# Editing a helical minibinder against a DUF2441 protein

The starting design was a 67-residue minibinder that laid two helices and their connecting loop against a DUF2441 domain-containing protein from Alphaproteobacteria.

Target sequence: MSIYYHCAPIPLAPGSVICPGNFGRVIRQYEPNFGNYPMAFRERVLEDVRAAEFPEKPSRLAAIFLLPSYPVAEKYLEAPERRSLIMYEVETIQEPKLLHVGDWLMALPEDDQAYFDGMSEFARQYWQGQSLDVYHQEILVDVPVRVLRARTANASRLPGMSL

Starting design: MSEEEREKKRENAALLLHYGSLIFREWSEEGLLSPEDKEKMEKTLARIREFASQFLSPEEIEEIANR

Predicted structure:
Amino acid sequence: MSIYYHCAPIPLAPGSVICPGNFGRVIRQYEPNFGNYPMAFRERVLEDVRAAEFPEKPSRLAAIFLLPSYPVAEKYLEAPERRSLIMYEVETIQEPKLLHVGDWLMALPEDDQAYFDGMSEFARQYWQGQSLDVYHQEILVDVPVRVLRARTANASRLPGMSL
Amino acid sequence: MSEEEREKKRENAALLLHYGSLIFREWSEEGLLSPEDKEKMEKTLARIREFASQFLSPEEIEEIANR
Repeated sequence: MSIYYHCAPIPLAPGSVICPGNFGRVIRQYEPNFGNYPMAFRERVLEDVRAAEFPEKPSRLAAIFLLPSYPVAEKYLEAPERRSLIMYEVETIQEPKLLHVGDWLMALPEDDQAYFDGMSEFARQYWQGQSLDVYHQEILVDVPVRVLRARTANASRLPGMSL
Repeated sequence: MSEEEREKKRENAALLLHYGSLIFREWSEEGLLSPEDKEKMEKTLARIREFASQFLSPEEIEEIANR
């Protein structure tokens, strides 16, 4: 069993179990509009490349997304849209059959030209586990995790304390 | 462009064409796209087809777009 971090929007007591697949449900429910079109593309290409070339890796549509360390989780929470999330220290309930460590921001494009020039190659780099920055790493596992405790991300959750 | 680079771009064009066309059909059939969003997606698909034409035959493009 290994110790990881998971950020979630709801209170979870110690001993709570988080099951795989929550992220996949959100991806499959993207609201149809032009703003979500690139995200739907990216996830379809990532899964297509995984299925064809890296079948031993867990699917992003079926896994739990974890963070490898407290500093990485702390950095993840710096984004304004994630400041309200609660950081949990978690452990895998059993040894994962499928595990991946990836840096999906390292090589993934943010604009149309990057999509046209190499989205499939960026997907391969993700599944190969290439990383330019440990603070962008995520861990995919195919097993449930148990909440050990809530951790406070410094003062970022308290109004007026983030300064 | 190297032959390896050309093959990678051909593969990327095929993936963009396939999933771009598929997502557009699915979302159009749902009936939730505004006329503005539909027009933007059609322009994106036209750019994808133009890019794909550099690497794929017209027959390949139509087969992939209709998968």

Along the binder's first helix, Leu16, Ile23 and Trp27 covered a largely nonpolar strip that included target Pro32, Tyr37, Phe41 and Phe116. Binder Tyr19 and Glu26 made polar links to target Asp48 and Arg44, respectively, while the second helix stretched from target Phe34 to Phe116. All structures and binding effects here are computed estimates awaiting experimental confirmation. Edits always refer to binder residues.

## Gly20 to Met and Trp27 to Met

This pair caused a large predicted loss against the start, and the variant could not be placed reliably. Gly20 had hydrogen-bonded through its backbone to target Tyr37, while Trp27 covered target Pro32, Asn36, Tyr37 and Ala40. Methionine may be a poor substitute for that broad ring.

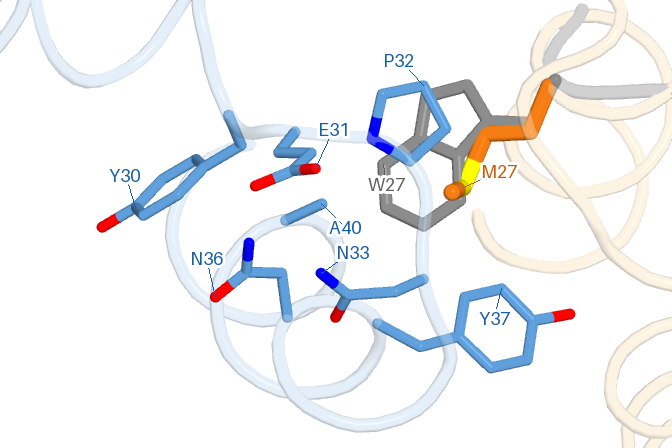
Trp27 to Met, overlaid on the earlier pose near target Pro32 and Tyr37, with the old side chain gray, the new orange and target residues blue. Dashes in these pictures mark polar contacts in a single prediction; the description keeps to bonds found in a majority of the models.

## Leu22 to Gln and Glu26 to Arg

Predicted affinity fell, and the binding geometry became uncertain. Leu22 had only grazed target Arg44, but Glu26 formed a salt bridge with it. A second arginine plausibly replaced attraction with repulsion.

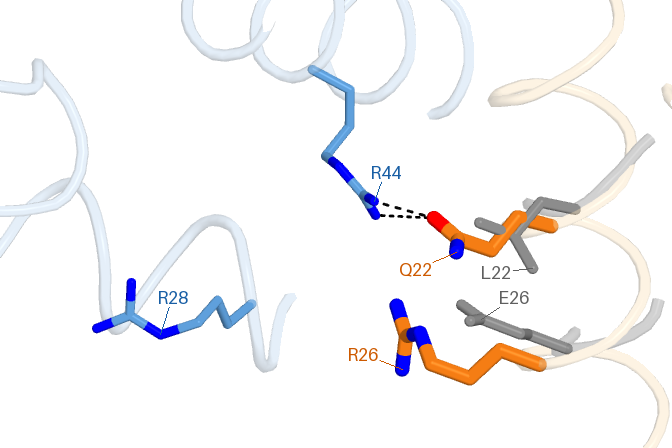
Glu26 to Arg and Leu22 to Gln beside target Arg28 and Arg44.

## Phe24 to Tyr and Asp37 to Asn

Together these edits were predicted to be harmful. Phe24 had brushed target Tyr37, and Asp37 rested against target Asn33 and Phe34. Without a dependable model of the new complex, the cause remained unclear.

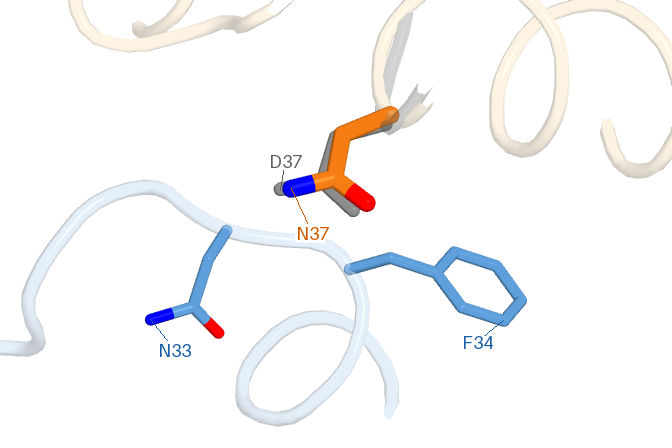
Asp37 to Asn, overlaid on the earlier pose beside target Asn33 and Phe34.

## Gly20 to Asp and Glu26 to Gln

Predicted affinity was much lower, with no convincing placement. Aspartate may have buried a charge beside target Tyr37, while neutral glutamine could not preserve the salt bridge to target Arg44.

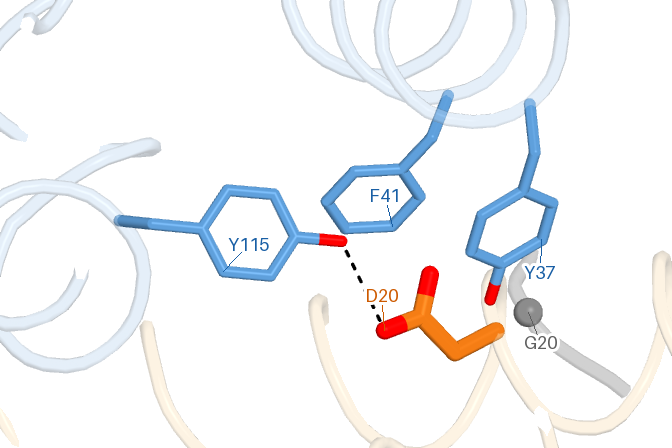
Gly20 to Asp among target Tyr37, Phe41 and Tyr115.

## Gly20 to His and Leu32 to Lys

A large predicted gain made this variant the current lead. His20 kept the backbone hydrogen bond to target Tyr37, nestled against target Tyr37, Phe41 and Tyr115, and hydrogen-bonded to the last. In the loop, Lys32 touched target Pro32 as leucine had.

Histidine offers a flat ring with polar nitrogens, well suited to a hollow lined with tyrosines. That could explain why this variant fared differently from those with flexible methionine or charged aspartate there, although none tested position 20 alone.

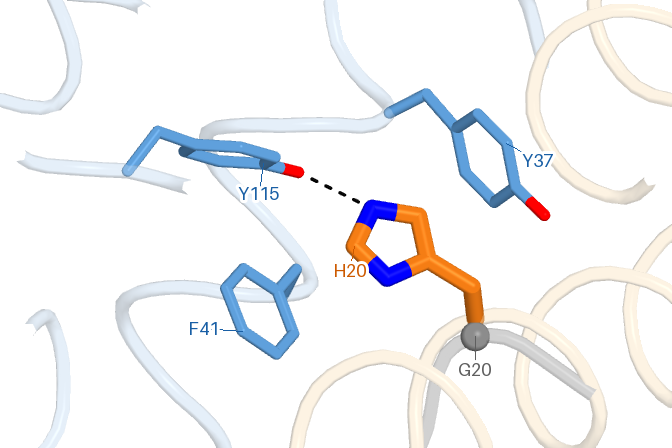
Gly20 to His among target Tyr37, Phe41 and Tyr115.

## Asp37 to Pro and Lys40 to Leu

Against the new lead, predicted affinity fell sharply, and no reliable arrangement emerged. Both original residues had contacted target Phe34, with Asp37 hydrogen-bonding to its backbone. Proline lacks that polar side chain and may also have distorted the second helix.

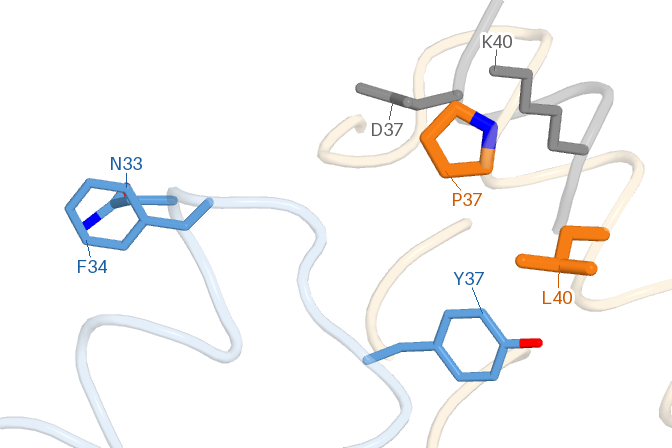
Asp37 to Pro and Lys40 to Leu near target Asn33, Phe34 and Tyr37.

## Ile23 to Met and Phe51 to Leu

The result was a large predicted loss and an unresolved binding mode. Ile23 had fitted among target Tyr37, Ala40, Phe41 and Arg44, while Phe51 met target Phe116. Both replacements were hydrophobic, suggesting that shape also mattered.

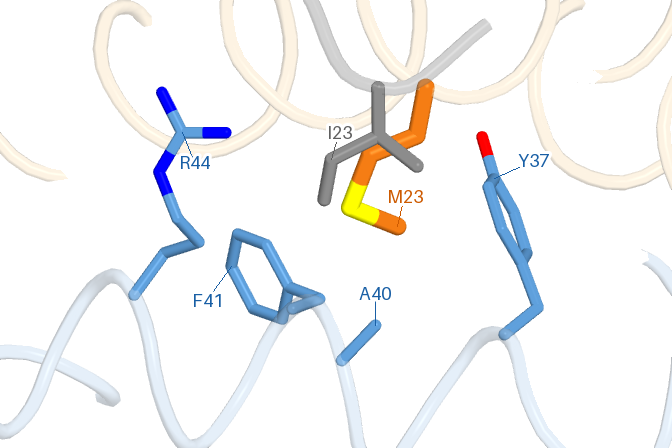
Ile23 to Met among target Tyr37, Ala40, Phe41 and Arg44.

## Leu15 to Ile and Ile23 to Leu

This exchange of isomers was predicted to be very harmful. Position 15 moved from target Ser120 to Phe41 and Val45, while Leu23 retained isoleucine's neighbors. The contacts did not explain the loss, though altered branching may have worsened the fit.

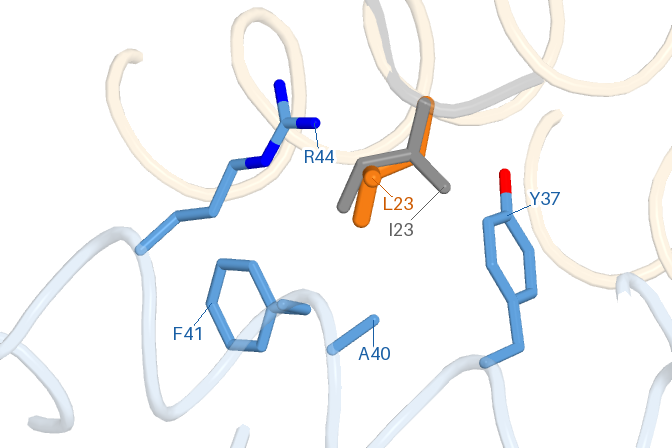
Ile23 to Leu among target Tyr37, Ala40, Phe41 and Arg44.

## Glu11 to Met, Phe24 to His and Ile48 to Val

Predicted affinity dropped steeply, leaving the binder's position in doubt. Methionine could not maintain Glu11's salt bridge to target Arg124, histidine added polarity near target Tyr37, and valine offered less surface to target Phe116. Any of these could have contributed.

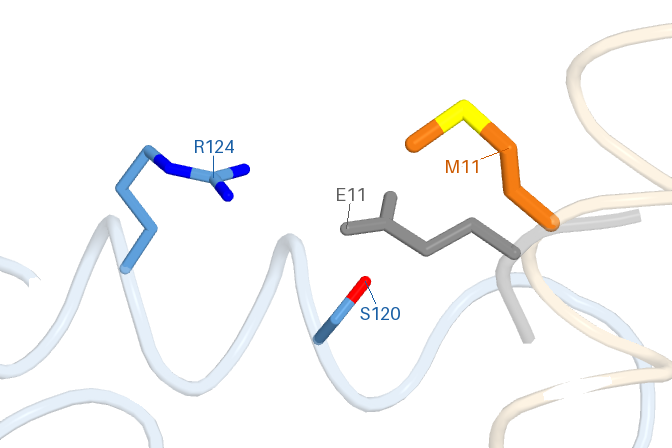
Glu11 to Met near target Ser120 and Arg124.

## Lys8 to His and Leu16 to Ala

This variant had much lower predicted affinity. His8 lost lysine's faint contact with target Glu121. Leu16 had reached target Phe41, Tyr115 and Phe116, whereas alanine reached only Phe116. Binder Asn12 also rearranged its hydrogen bonds to the target backbone, so the cost may have extended beyond lost packing.

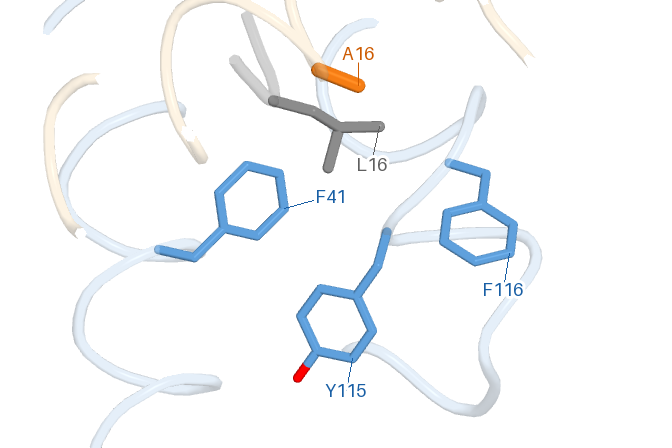
Leu16 to Ala beside target Phe41, Tyr115 and Phe116.

## Leu15 to Ile and Asp37 to Ser

Predicted affinity rose, and both edits entered the current lead. Ile15 kept contact with target Ser120 and added Phe41. Ser37 preserved aspartate's contacts with target Asn33 and Phe34, including the hydrogen bond to the latter's backbone, suggesting that a small hydroxyl side chain sufficed. Because Ile15 appeared here too, Leu23 became the likelier cause of the loss when the isomers were exchanged.

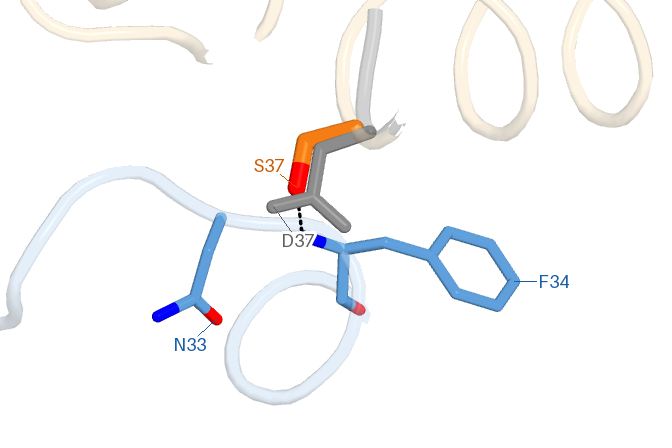
Asp37 to Ser beside target Asn33 and Phe34.

## Lys8 to Gln, Glu30 to Gln and Ser37 to Met

These edits brought a large predicted loss and no trustworthy complex. Lys8 and Glu30 had only skimmed the target. Losing Ser37's hydrogen bond to target Phe34 was therefore a plausible cause.

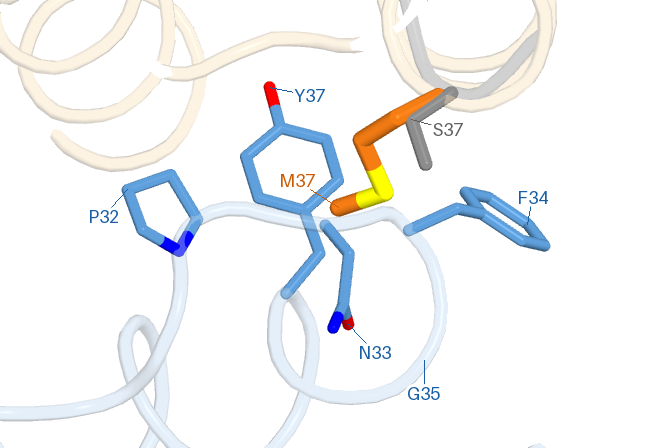
Ser37 to Met, overlaid on the earlier pose near target Asn33 and Phe34.

## Ile15 to Leu and Tyr19 to His

Predicted affinity was lower than the current lead's. Leu15 gave up contact with target Phe41. The smaller His19 kept the hydrogen bond to target Asp48 but no longer reached Val45, so thinner nonpolar packing may have been responsible.

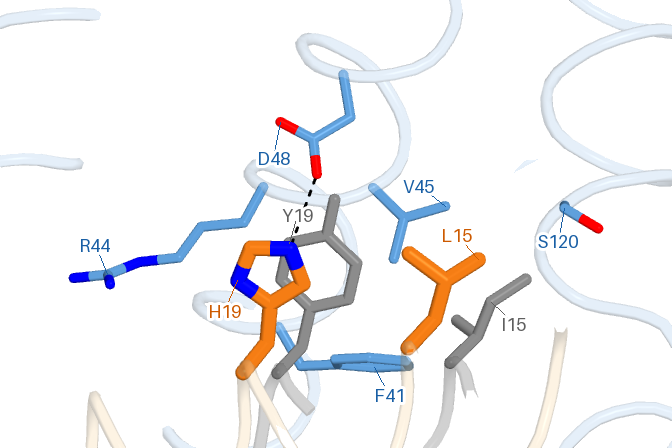
Tyr19 to His and Ile15 to Leu near target Phe41, Val45, Asp48 and Ser120.

## Ile15 to Met and Lys40 to Met

The two methionines were predicted to be strongly harmful. Met15 added contacts with target Val45 and Met119, and Met40 still touched target Phe34. Binder His20 lost its packing against target Tyr115 but gained a hydrogen bond to target Tyr37. These changes offered no clear explanation.

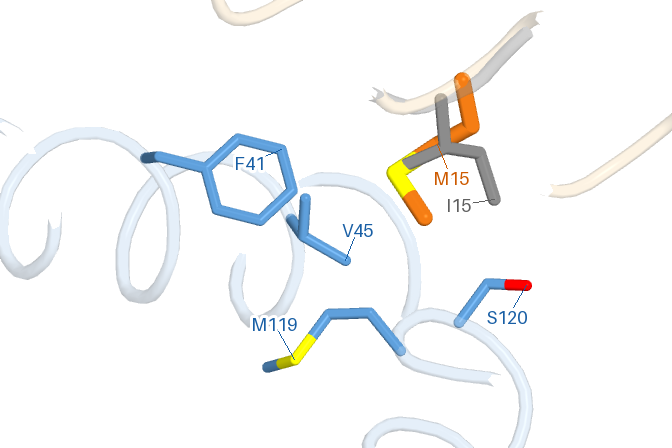
Ile15 to Met among target Phe41, Val45, Met119 and Ser120.

## Tyr19 to Trp and Glu30 to Trp

Predicted affinity fell substantially. Trp30 made fuller contact with target Pro32, but Trp19 lost both the contact with target Val45 and the hydrogen bond to target Asp48. The bulkier ring probably could not align its donor with that carboxylate.

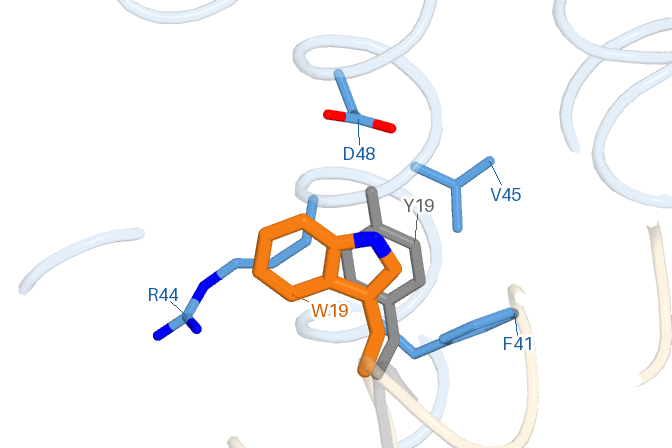
Tyr19 to Trp beside target Phe41, Arg44, Val45 and Asp48.

## Asn12 to Thr, Glu26 to Gln and Lys32 to Tyr

A large predicted loss followed, with the binder's placement unsettled. Asn12 had lain against target Asp117 and Gly118, and Lys32 had grazed target Pro32. Every variant removing Glu26's salt bridge to target Arg44 fared worse, although each carried other edits.

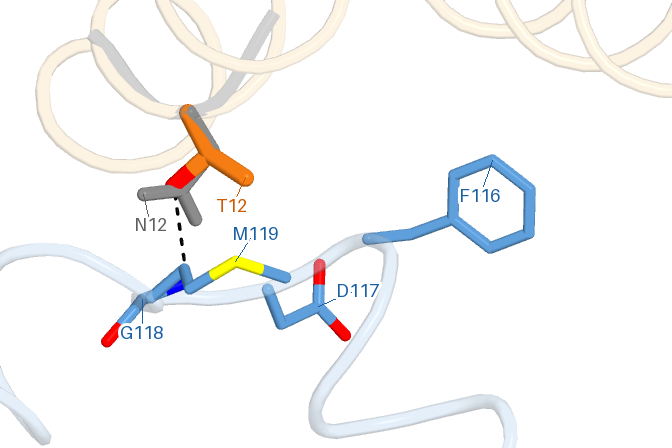
Asn12 to Thr near target Phe116, Asp117, Gly118 and Met119.

## Leu16 to Ser, His18 to Lys and Tyr19 to His

This combination was predicted to be helpful and became the current lead. His18 had lacked a steady partner, whereas Lys18 formed a salt bridge with target Asp48. His19 hydrogen-bonded to the same aspartate and this time retained target Val45.

Ser16 gave up leucine's close aromatic contacts, while binder His20 traded its backbone hydrogen bond to target Tyr37 for a side-chain one. Since His19 and a shortened residue 16 had each appeared in losing variants, the new salt bridge may have tipped the balance, but it was never isolated.

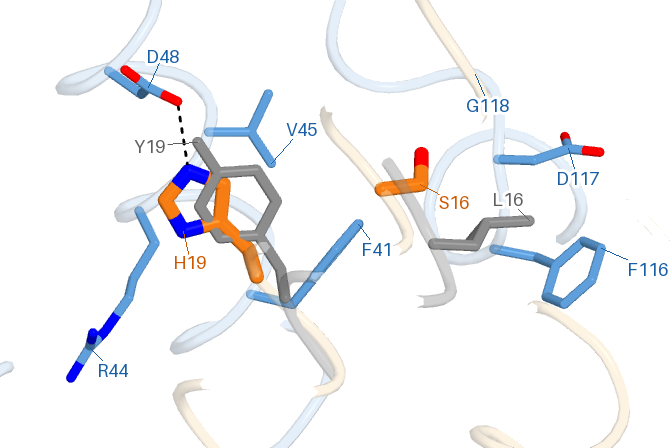
Tyr19 to His and Leu16 to Ser near target Phe41, Asp48 and Phe116.

## His20 to Ser, Trp27 to Thr and Lys32 to Leu

Predicted affinity was far lower, and the complex could not be modelled with confidence. Leu32 restored the starting residue beside target Pro32. The other edits removed the rings that met target Tyr37 and its neighbors, probably hollowing out the interface.

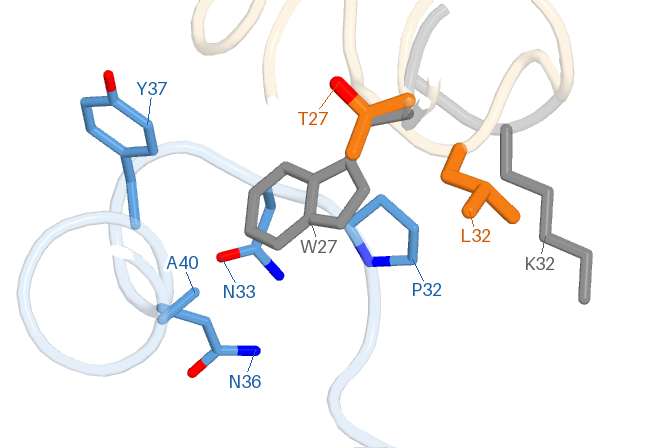
Trp27 to Thr and Lys32 to Leu, overlaid on the earlier pose near target Pro32, Asn36 and Tyr37.

## The final design

The best design carried Leu15 to Ile, Leu16 to Ser, His18 to Lys, Tyr19 to His, Gly20 to His, Leu32 to Lys and Asp37 to Ser. Its predicted affinity was much higher than the start's, and its interface was confidently modelled.

Final sequence: MSEEEREKKRENAAISLKHHSLIFREWSEEGKLSPESKEKMEKTLARIREFASQFLSPEEIEEIANR

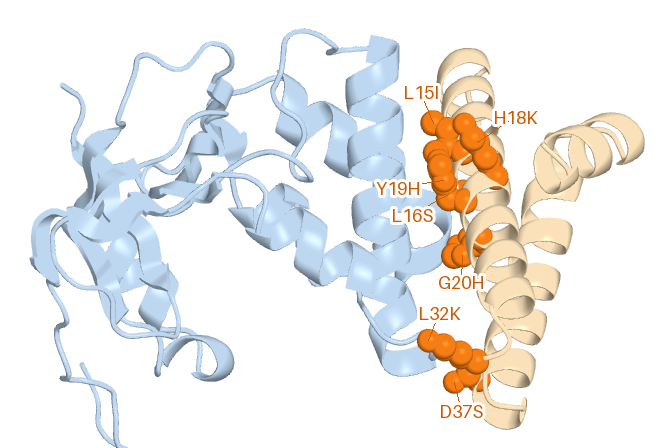
The final complex, with the target pale blue, the binder pale orange and side chains that differ from the start as orange spheres.

## What this target wants from a binder

Because edits came in groups, preferences at single positions remain inferences. The predictions favored covering the surface around target Tyr37 and Phe41 with a polar ring at binder position 20 (histidine), a beta-branched hydrophobe at 23 (isoleucine) and a broad aromatic at 27 (tryptophan). Binder Ile15 extended this patch, while Ile48 and Phe51 covered target Phe116.

Around that core, they favored matched polar partners: binder Lys18 and His19 for target Asp48, binder Glu26 for target Arg44, and a small hydrogen-bonding residue at 37 for the backbone of target Phe34. They disfavored variants that removed the central rings, reshaped Ile23, neutralized or reversed Glu26, or placed methionine at 15, tryptophan at 19, or proline or methionine at 37.